# Minibinder edits against a HisA/hisF family protein

A proline in one of the target's loops was the landmark of this site, and a helix of the starting 75-residue minibinder lay across its ring. The target was a HisA/hisF family protein from a Planctomycetaceae bacterium. Every structure and binding outcome described here was predicted by computation, and none was measured.

Target sequence: MSSPIEIIPVLDLMGGIVVRGVAGERERYQPNQSRWSDSPDPLKTAHGIRERFGFRRFYIADLDAITGNGNHNETLRQLTESGFELLVDAGIRAPEQAEQCFECGVREVIVGSETLPSWTVLEDLLSTYDPQCIRFSVDLKQGRPWGPLGASLSAVDLVNEVVARNLSHLLLLDVAAVGTGSGVTTLDLCRTVRAAHPGVHLITGGGVRHDEDLTAAHSAGVDALLIASALHDGRLSLPQQSQP

Starting binder sequence: SLRAFFFDRDADADGDGDDDAARRRLSRAVRAPLRALAERGWRAEARRLLRYHLAANGVPVDDEELEELVDELFQ

The predicted pose of the binder on its target:
């Protein structure tokens, strides 16, 4: 019996606030407007979503850490101390950056084919930390892997290399789908990966618009779906927690 | 001055003392978000964004100076 698909809300953090990309302005982020918070404060946004829907796992993209312009470690710590389980992309390129996230209480760190400089660095991470706390992001652009680890491999071959190293937590994302409203474009790859590797824990996202996308992802064998704007804008029919 | 850096369009063209292209790029990167926060009345968030970017550029500012900058943004 398969479980229902898990929903993981996304918070992109820049300058201490939740931000969202602006259509047509590729390098500009704007303060996020969420139906579940009075402001783009990360704690208010996370608490508002949890209070309304009961989601405890959140995905954080620390945009300042990713670009080398600071970090959000205090915010991460405050969230984990409030009982949130966090999956964090902090642009990990070396083990000490992962250690900083784990010291904040982060549940999983994202290590991506775009950002890791070599397989040796991945292997060092896996020898240092519990592999169940590391999630490998297969970073795609228009269906093709890119970055130092991905550019010479097919998406399936990249996944095979990762699984061969005893990593079972995967994230599949295509940056070309973000903000397009085209639906979740990775689902055929998700089906292929699930068939080849039945035991992996598989997360995808990008382009989620409607309830049908949740159904389609579940059918493709996805365990959890990252959702940003569709969640914040209230476009999904999600079960709500009882209010006192 | 820091105020000119964030609130005056001409400050982008006139670096005080030695030119620091990275600092000017960072100031331009936060100007639009700061204005959006001010337009919405999100004062605490604007203070936080401003503090983040001052710290990222190694600019020491005490809480009183920071509040003056925030006040100016919210005029």
């Amino acid at each position: 019996m398969s479980s229902p698909i898990e929903i993981i809300p996304v918070l992109d953090l820049m300058g201490g606030i939740v931000v969202r990309g602006v259509a047509g302005e590729r390098e500009r982020y704007q303060p996020n407007q969420s139906r579940w918070s009075d402001s783009p404060d990360p704690l208010k946004t996370a608490h508002g979503i949890r209070e309304r829907f009961g989601f405890r796992r959140f995905y954080i993209a620390d945009l300042d850490a990713i670009t080398g312009n600071g970090n959000h470690n205090e915010t991460l710590r405050q969230l984990t101390e409030s009982g949130f389980e966090l999956l964090v992309d902090a642009g990990i390129r070396a083990p000490e950056q992962a250690e900083q996230c784990f010291e904040c209480g982060v549940r999983e760190v994202i290590v991506g084919s775009e950002t890791l400089p070599s397989w040796t660095v991945l292997e060092d991470l896996l020898s240092t930390y519990d592999p169940q706390c590391i999630r490998f992001s297969v970073d795609l652009k228009q269906g093709r892997p890119w970055g130092p680890l991905g550019a010479s491999l097919s998406a399936v071959d990249l996944v095979n290399e990762v699984v061969a190293r005893n990593l079972s937590h995967l994230l599949l994302l295509d940056v070309a789908a973000v903000g397009t409203g085209s639906g979740v474009t990775t689902l055929d790859l998700c089906r292929t990966v699930r068939a080849a590797h039945p035991g992996v824990h598989l997360i995808t996202g990008g382009g989620v618009r409607h309830d049908e996308d949740l159904t389609a992802a579940h059918s493709a064998g996805v365990d959890a779906l990252l959702i940003a704007s569709a969640l914040h804008d209230g476009r999904l029919s999600l079960p709500q927690q009882s209010q006192p | 001055s820091l105020r000119a850096f964030f609130f005056d369009r001409d400050a982008d063209a006139d670096g005080d003392g030695d030119d620091d292209a990275a600092r000017r790029r960072l100031s331009r990167a936060v100007r639009a978000p700061l204005r959006a926060l001010a337009e919405r009345g999100w004062r605490a968030e604007a203070r936080r964004l401003l503090r983040y970017h001052l710290a990222a550029n190694g600019v020491p500012v005490d809480d009183e100076e920071l509040e003056e900058l925030v006040d100016e943004l919210f005029q």

That proline was the target's Pro31, covered by the binder's Pro33, Ala36 and Leu37. Binder Trp42 lay against the target's Asp38–Pro40 loop. The following helix presented Glu45, Arg48, Leu49 and Tyr52 to a surface that included the target's Gly15, Gly16, Ile17 and Asp41. All edits were to the binder, and each candidate was made from and compared with the parent sequence, meaning the best design up to that point.

Candidate 1. R40N raised the predicted affinity. Binder Arg40, in the helix crossing the target's Pro31, had only grazed target Gln33, and the asparagine did much the same. The neighbouring binder Trp42, however, now packed against Gln33. A short, neutral side chain may have left the tryptophan more room than the long, charged arginine did. R40N was carried forward in the parent sequence.

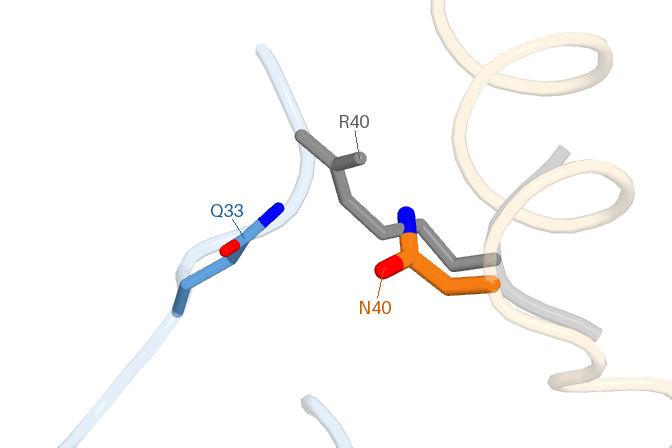
R40N beside target Gln33, with the old side chain in gray, the new one in orange and the target's residues in blue. Only one of the repeated predictions is pictured each time, with dashes for its possible hydrogen bonds; some don't hold up in repeat predictions, and the text doesn't count them.

Candidate 2. With L73A, the design was expected to be a weaker binder. Neither leucine nor alanine held a contact with the target from this position in the binder's C-terminal helix. Elsewhere, binder Leu49 lost its packing on target Gly15, while binder Glu45 gained some on target Ser39. The leucine may have supported the binder's own fold, so that trimming it disturbed the binding face indirectly. Leu73 was retained.

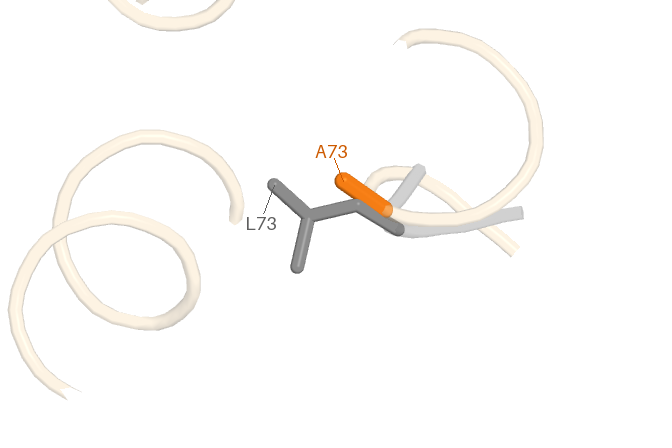
L73A, with no target residue near enough to be drawn.

Candidate 3. D62S left the predicted affinity about the same. The position lay in a binder loop and had no lasting contact with the target as either aspartate or serine. Its negative charge seemed to matter little, and the edit was not kept.

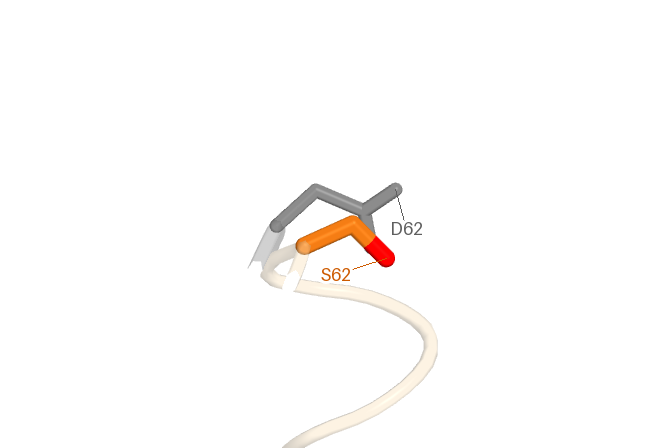
The site of D62S, with no target residue within drawing range.

Candidate 4. By the model, the A36S design was about as likely to bind as the parent sequence. Serine packed on the target's Pro31 as alanine had, although the binder's pose shifted. A proline ring offers a hydroxyl no hydrogen-bonding partner, which may be why the added polarity brought nothing. The parent sequence stayed as it was.

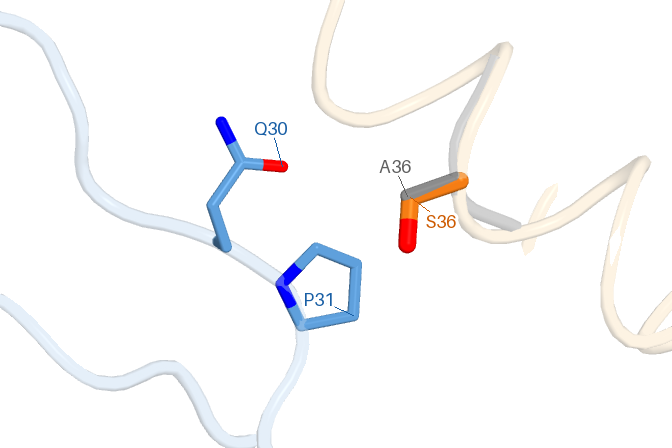
A36S next to target Gln30 and Pro31.

Candidate 5. E45K made the design far less likely to bind, by the model. Binder Glu45 had packed on the target's Ile17, Pro40 and Asp41 and formed a hydrogen bond with its Ser39. Because the glutamate sat near the like charge of Asp41, a positive residue might have seemed a better match, yet the lysine variant could not be placed reliably on the target. The glutamate's fit and hydrogen bond apparently outweighed any repulsion, and it was retained.

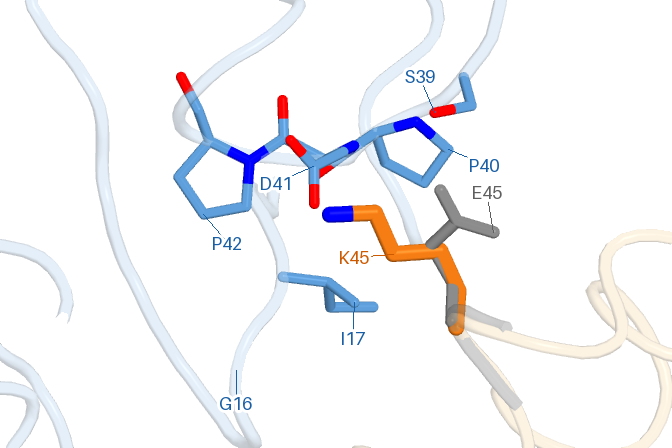
E45K laid onto the earlier design's pose, among target Ile17, Ser39, Pro40 and Asp41.

Candidate 6. P33V and V61I together produced no clear change in predicted affinity. Binder Pro33 had packed only on target Pro31, whereas valine also reached the target's Val19 and Tyr29, a nonpolar patch suited to a branched side chain. Binder position 61, in a loop, stayed off the target. Binder Trp42 gained packing on Pro31, and binder Glu45 lost its packing on target Asp41. The broader contact brought no net gain in this pairing, and neither edit was kept.

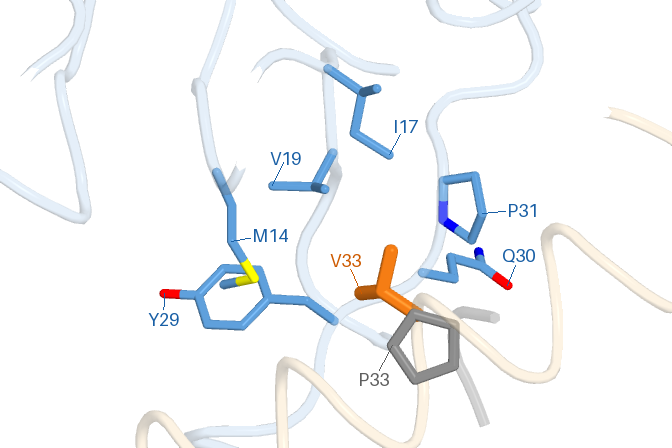
P33V facing target Val19, Tyr29 and Pro31.

Candidate 7. The design carrying A32E and E45R was expected to be a far weaker binder. Binder Ala32 had only brushed target Gln30, while Glu45 had supplied the hydrogen bond to target Ser39. No trustworthy pose emerged, so the new contacts could not be read. The result resembled that of E45K and again suggested that a positive charge did not suit position 45, although A32E may have contributed. Both edits were dropped.

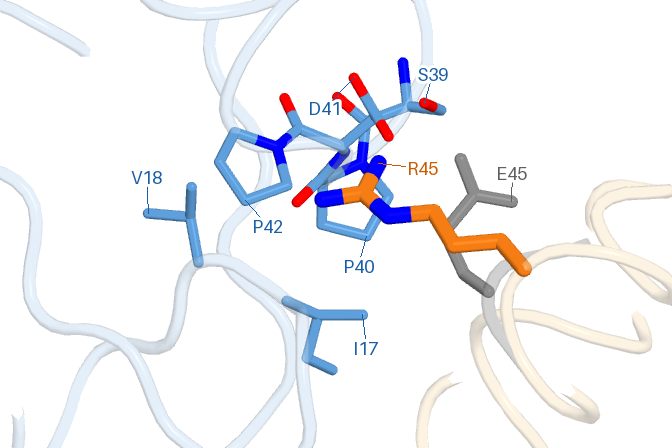
E45R laid onto the earlier design's pose, near target Ile17, Ser39, Pro40 and Asp41.

Candidate 8. Predicted affinity was far lower with E45L. Leucine removed the like charge near target Asp41 and could in principle have packed on the target's Ile17 and Pro40, but the model found no dependable placement for this binder either. An added positive charge therefore could not be the whole explanation at this position. Lysine, arginine and leucine all lack the carboxylate that can accept a hydrogen bond from target Ser39, and its loss was a plausible common cause. Glu45 stayed.

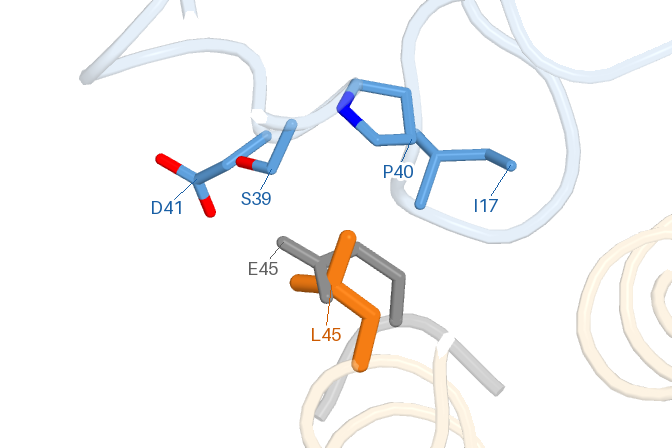
E45L with target Ile17, Ser39, Pro40 and Asp41.

Candidate 9. Combining P33V with A36G gave a design expected to be a stronger binder. Where the proline had met only target Pro31, binder Val33 packed on the target's Val19, Tyr29, Gln30 and Pro31. Gly36 gave up the alanine's packing on Pro31 and only skimmed that residue and Gln30. New packing appeared between binder Ala32 and target Glu27, binder Trp42 and target Pro31, and binder Leu49 and target Ile17. Binder Glu45 also moved clear of target Asp41 and its like charge. Since P33V had brought no gain alongside V61I, removing the methyl group at position 36 may have let the helix settle so that the valine paid off. A36G was never tried alone, so the credit belonged to the pair, and both edits entered the parent sequence.

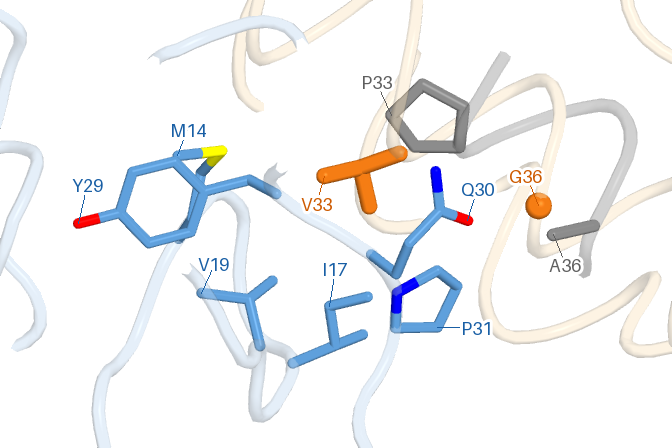
P33V and A36G against target Val19, Tyr29, Gln30 and Pro31.

Candidate 10. H53L lowered the predicted affinity sharply. Binder His53 had packed on target Gly15, and the leucine made no stable contact with the target. Binder Leu49 lost its packing on target Ile17, and binder Tyr52 exchanged its hydrogen bond to the backbone of target Asn71 for one to target Asp64. A flat, polar ring probably suited the exposed glycine backbone better than a branched hydrocarbon, and helped to seat the rest of the helix. The histidine was retained.

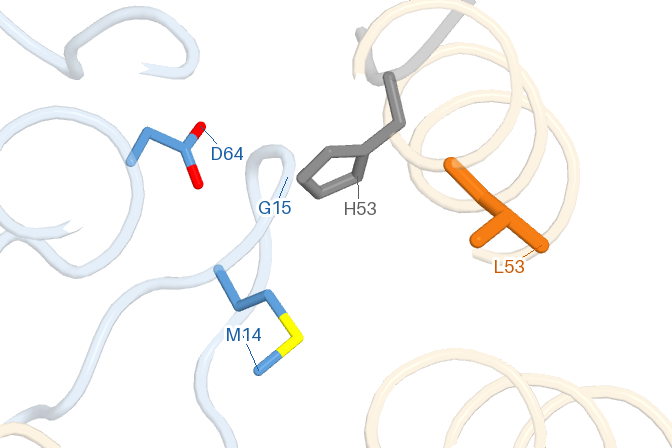
H53L near target Met14, Gly15 and Asp64.

Candidate 11. By the model, V33F with R48K was much less likely to bind. Binder Val33 had fitted against the target's Val19 and Tyr29–Pro31 loop. Binder Arg48 had packed on target Gly16, hydrogen-bonded to its backbone and formed a salt bridge with target Asp41. The variant's position on the target was too uncertain to interpret. Phenylalanine may have been too bulky, or lysine may have been unable to span both partners as arginine's broad guanidinium group did. The two effects could not be separated, and neither edit was kept.

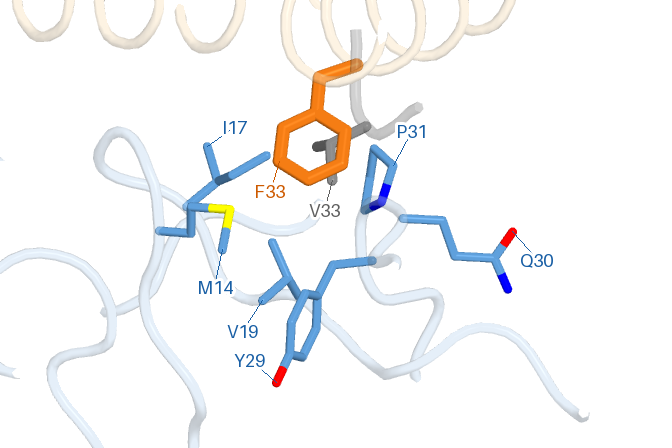
V33F with target Val19, Tyr29, Gln30 and Pro31.

Candidate 12. The V59L design was expected to bind about as well as the parent sequence. This binder loop position had no persistent target contact with either side chain. Binder His53 picked up packing on target Met14 while binder Ala32 lost its packing on target Glu27, changes that may have offset each other. Val59 remained.

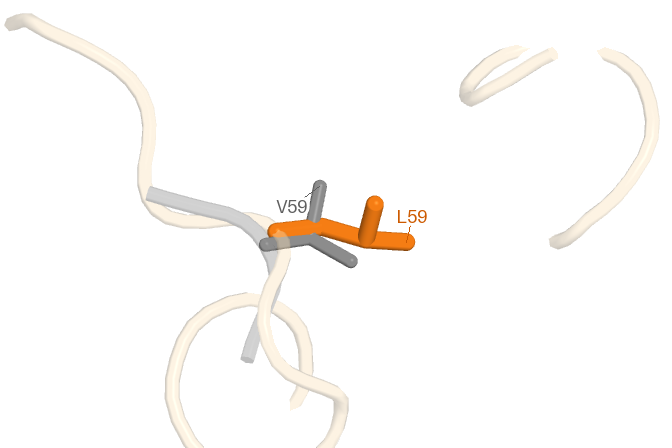
V59L, too far from the target for any of its residues to be drawn.

Candidate 13. Predicted affinity held roughly level with A32N. Binder Ala32 had packed on target Glu27, and asparagine instead made a hydrogen bond to that residue's backbone. A new hydrogen bond must repay the cost of taking water away from both partners, so this may have been an even trade. The edit was not adopted.

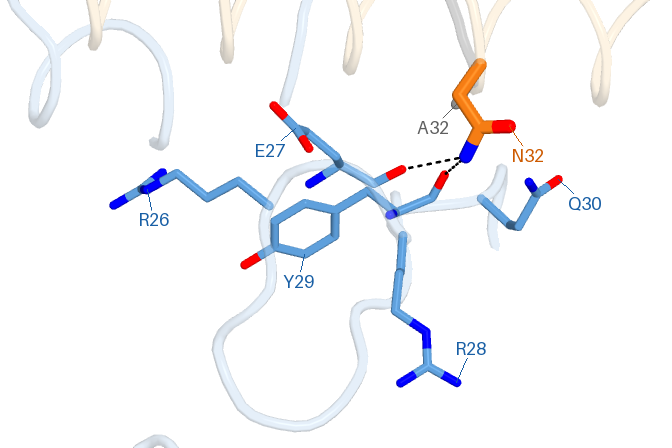
A32N beside the target's Arg26–Gln30 stretch, including Glu27.

Candidate 14. A29V with V33L left the design about as likely to bind, by the model. At binder position 29, valine kept the alanine's packing on target Met14 but exchanged target Arg26 for target Tyr29. Binder Leu33 kept the valine's partners and also reached Met14. Binder Arg25 gained a salt bridge with target Glu27, and binder Tyr52 a hydrogen bond with target Asp64. Against this, binder Ala32 lost its packing on Glu27, and binder Glu45 again lay near the like charge of target Asp41. The larger side chains seemed to be accommodated without net benefit, and the parent sequence was unchanged.

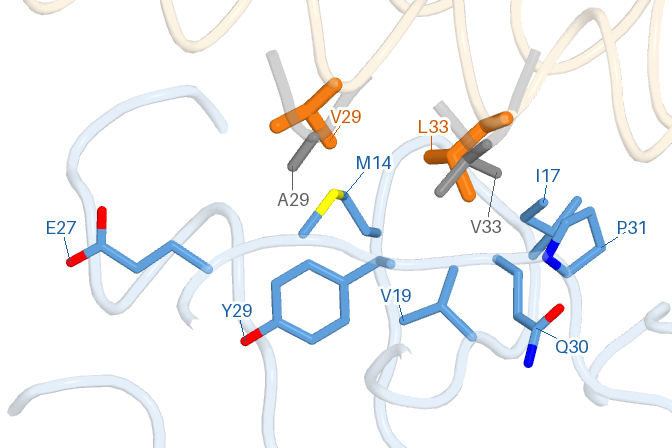
V33L and A29V facing target Met14, Val19, Tyr29 and Pro31.

Candidate 15. E45D together with R48Q was expected to make a much weaker binder. Binder Asp45 still packed on the target's Ile17 and Pro40, but lost the hydrogen bond to target Ser39, probably because it was a methylene shorter. Binder Gln48 kept the packing and backbone hydrogen bond at target Gly16 but, being neutral, lost the salt bridge with target Asp41. Preserved packing evidently did not make up for these polar losses, though the share of each edit was unknown. Both were discarded.

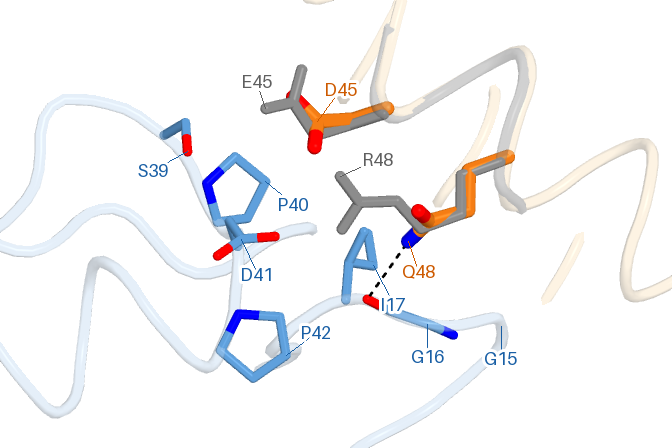
E45D and R48Q with target Gly16, Ile17, Ser39, Pro40 and Asp41.

Candidate 16. D14E made little difference to predicted affinity. The position lay in an early helix of the binder and formed no regular contact with the target before or after. Lengthening an acidic side chain there appeared neutral, and Asp14 stayed.

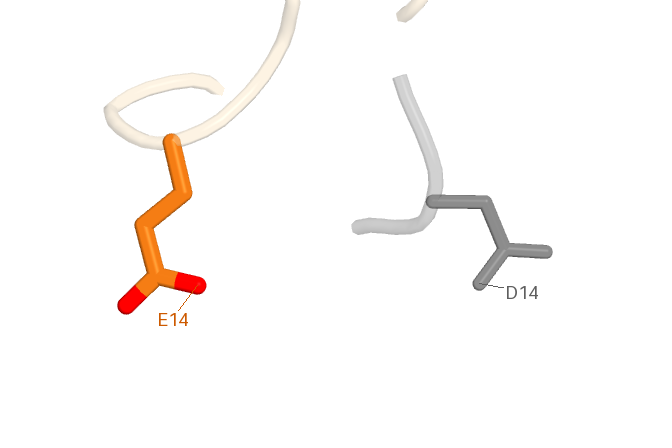
D14E with the old binder laid onto the new pose and no target residue close enough to draw.

The best design overall was candidate 9, which carried R40N, P33V and A36G. Its predicted affinity was far higher than that of the starting binder, and its interface was modelled with confidence. In that complex, binder Asn40 formed a hydrogen bond with target Gln33.

Final binder sequence: SLRAFFFDRDADADGDGDDDAARRRLSRAVRAVLRGLAENGWRAEARRLLRYHLAANGVPVDDEELEELVDELFQ

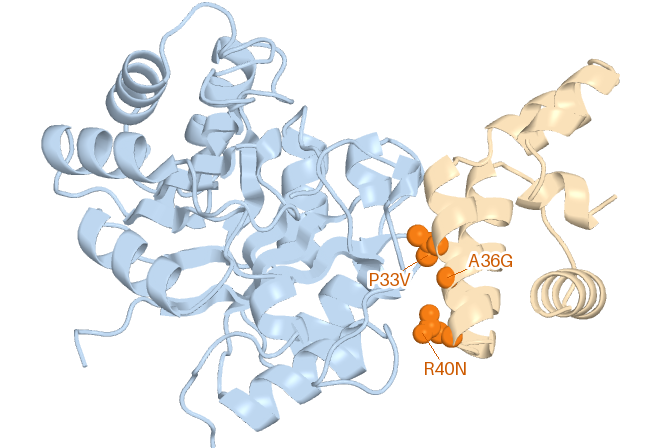
The whole final complex, with the target in pale blue, the binder in pale orange and the side chains that differ from the start as orange spheres.

Around the target's Pro31, the predictions favored close nonpolar packing: valine at binder position 33 paired with glycine at 36, with Leu37 and Trp42 alongside and a short, neutral asparagine at 40. Leucine at 33 was tolerated together with A29V, while phenylalanine, tried only with R48K, remained suspect.

On the next binder helix, they favored glutamate at 45 to reach target Ser39, arginine at 48 to link target Gly16 and Asp41, and histidine at 53 against target Gly15. Leu49 and Tyr52 completed that face but were never varied. The changes to avoid were replacing Glu45, even with a residue that seemed a better match for target Asp41, putting leucine at 53, and trimming binder Leu73. Both designs that replaced Arg48 also fared much worse, though each carried another edit. Mild substitutions away from the interface, at binder positions 14, 59 and 62, offered no predicted gain.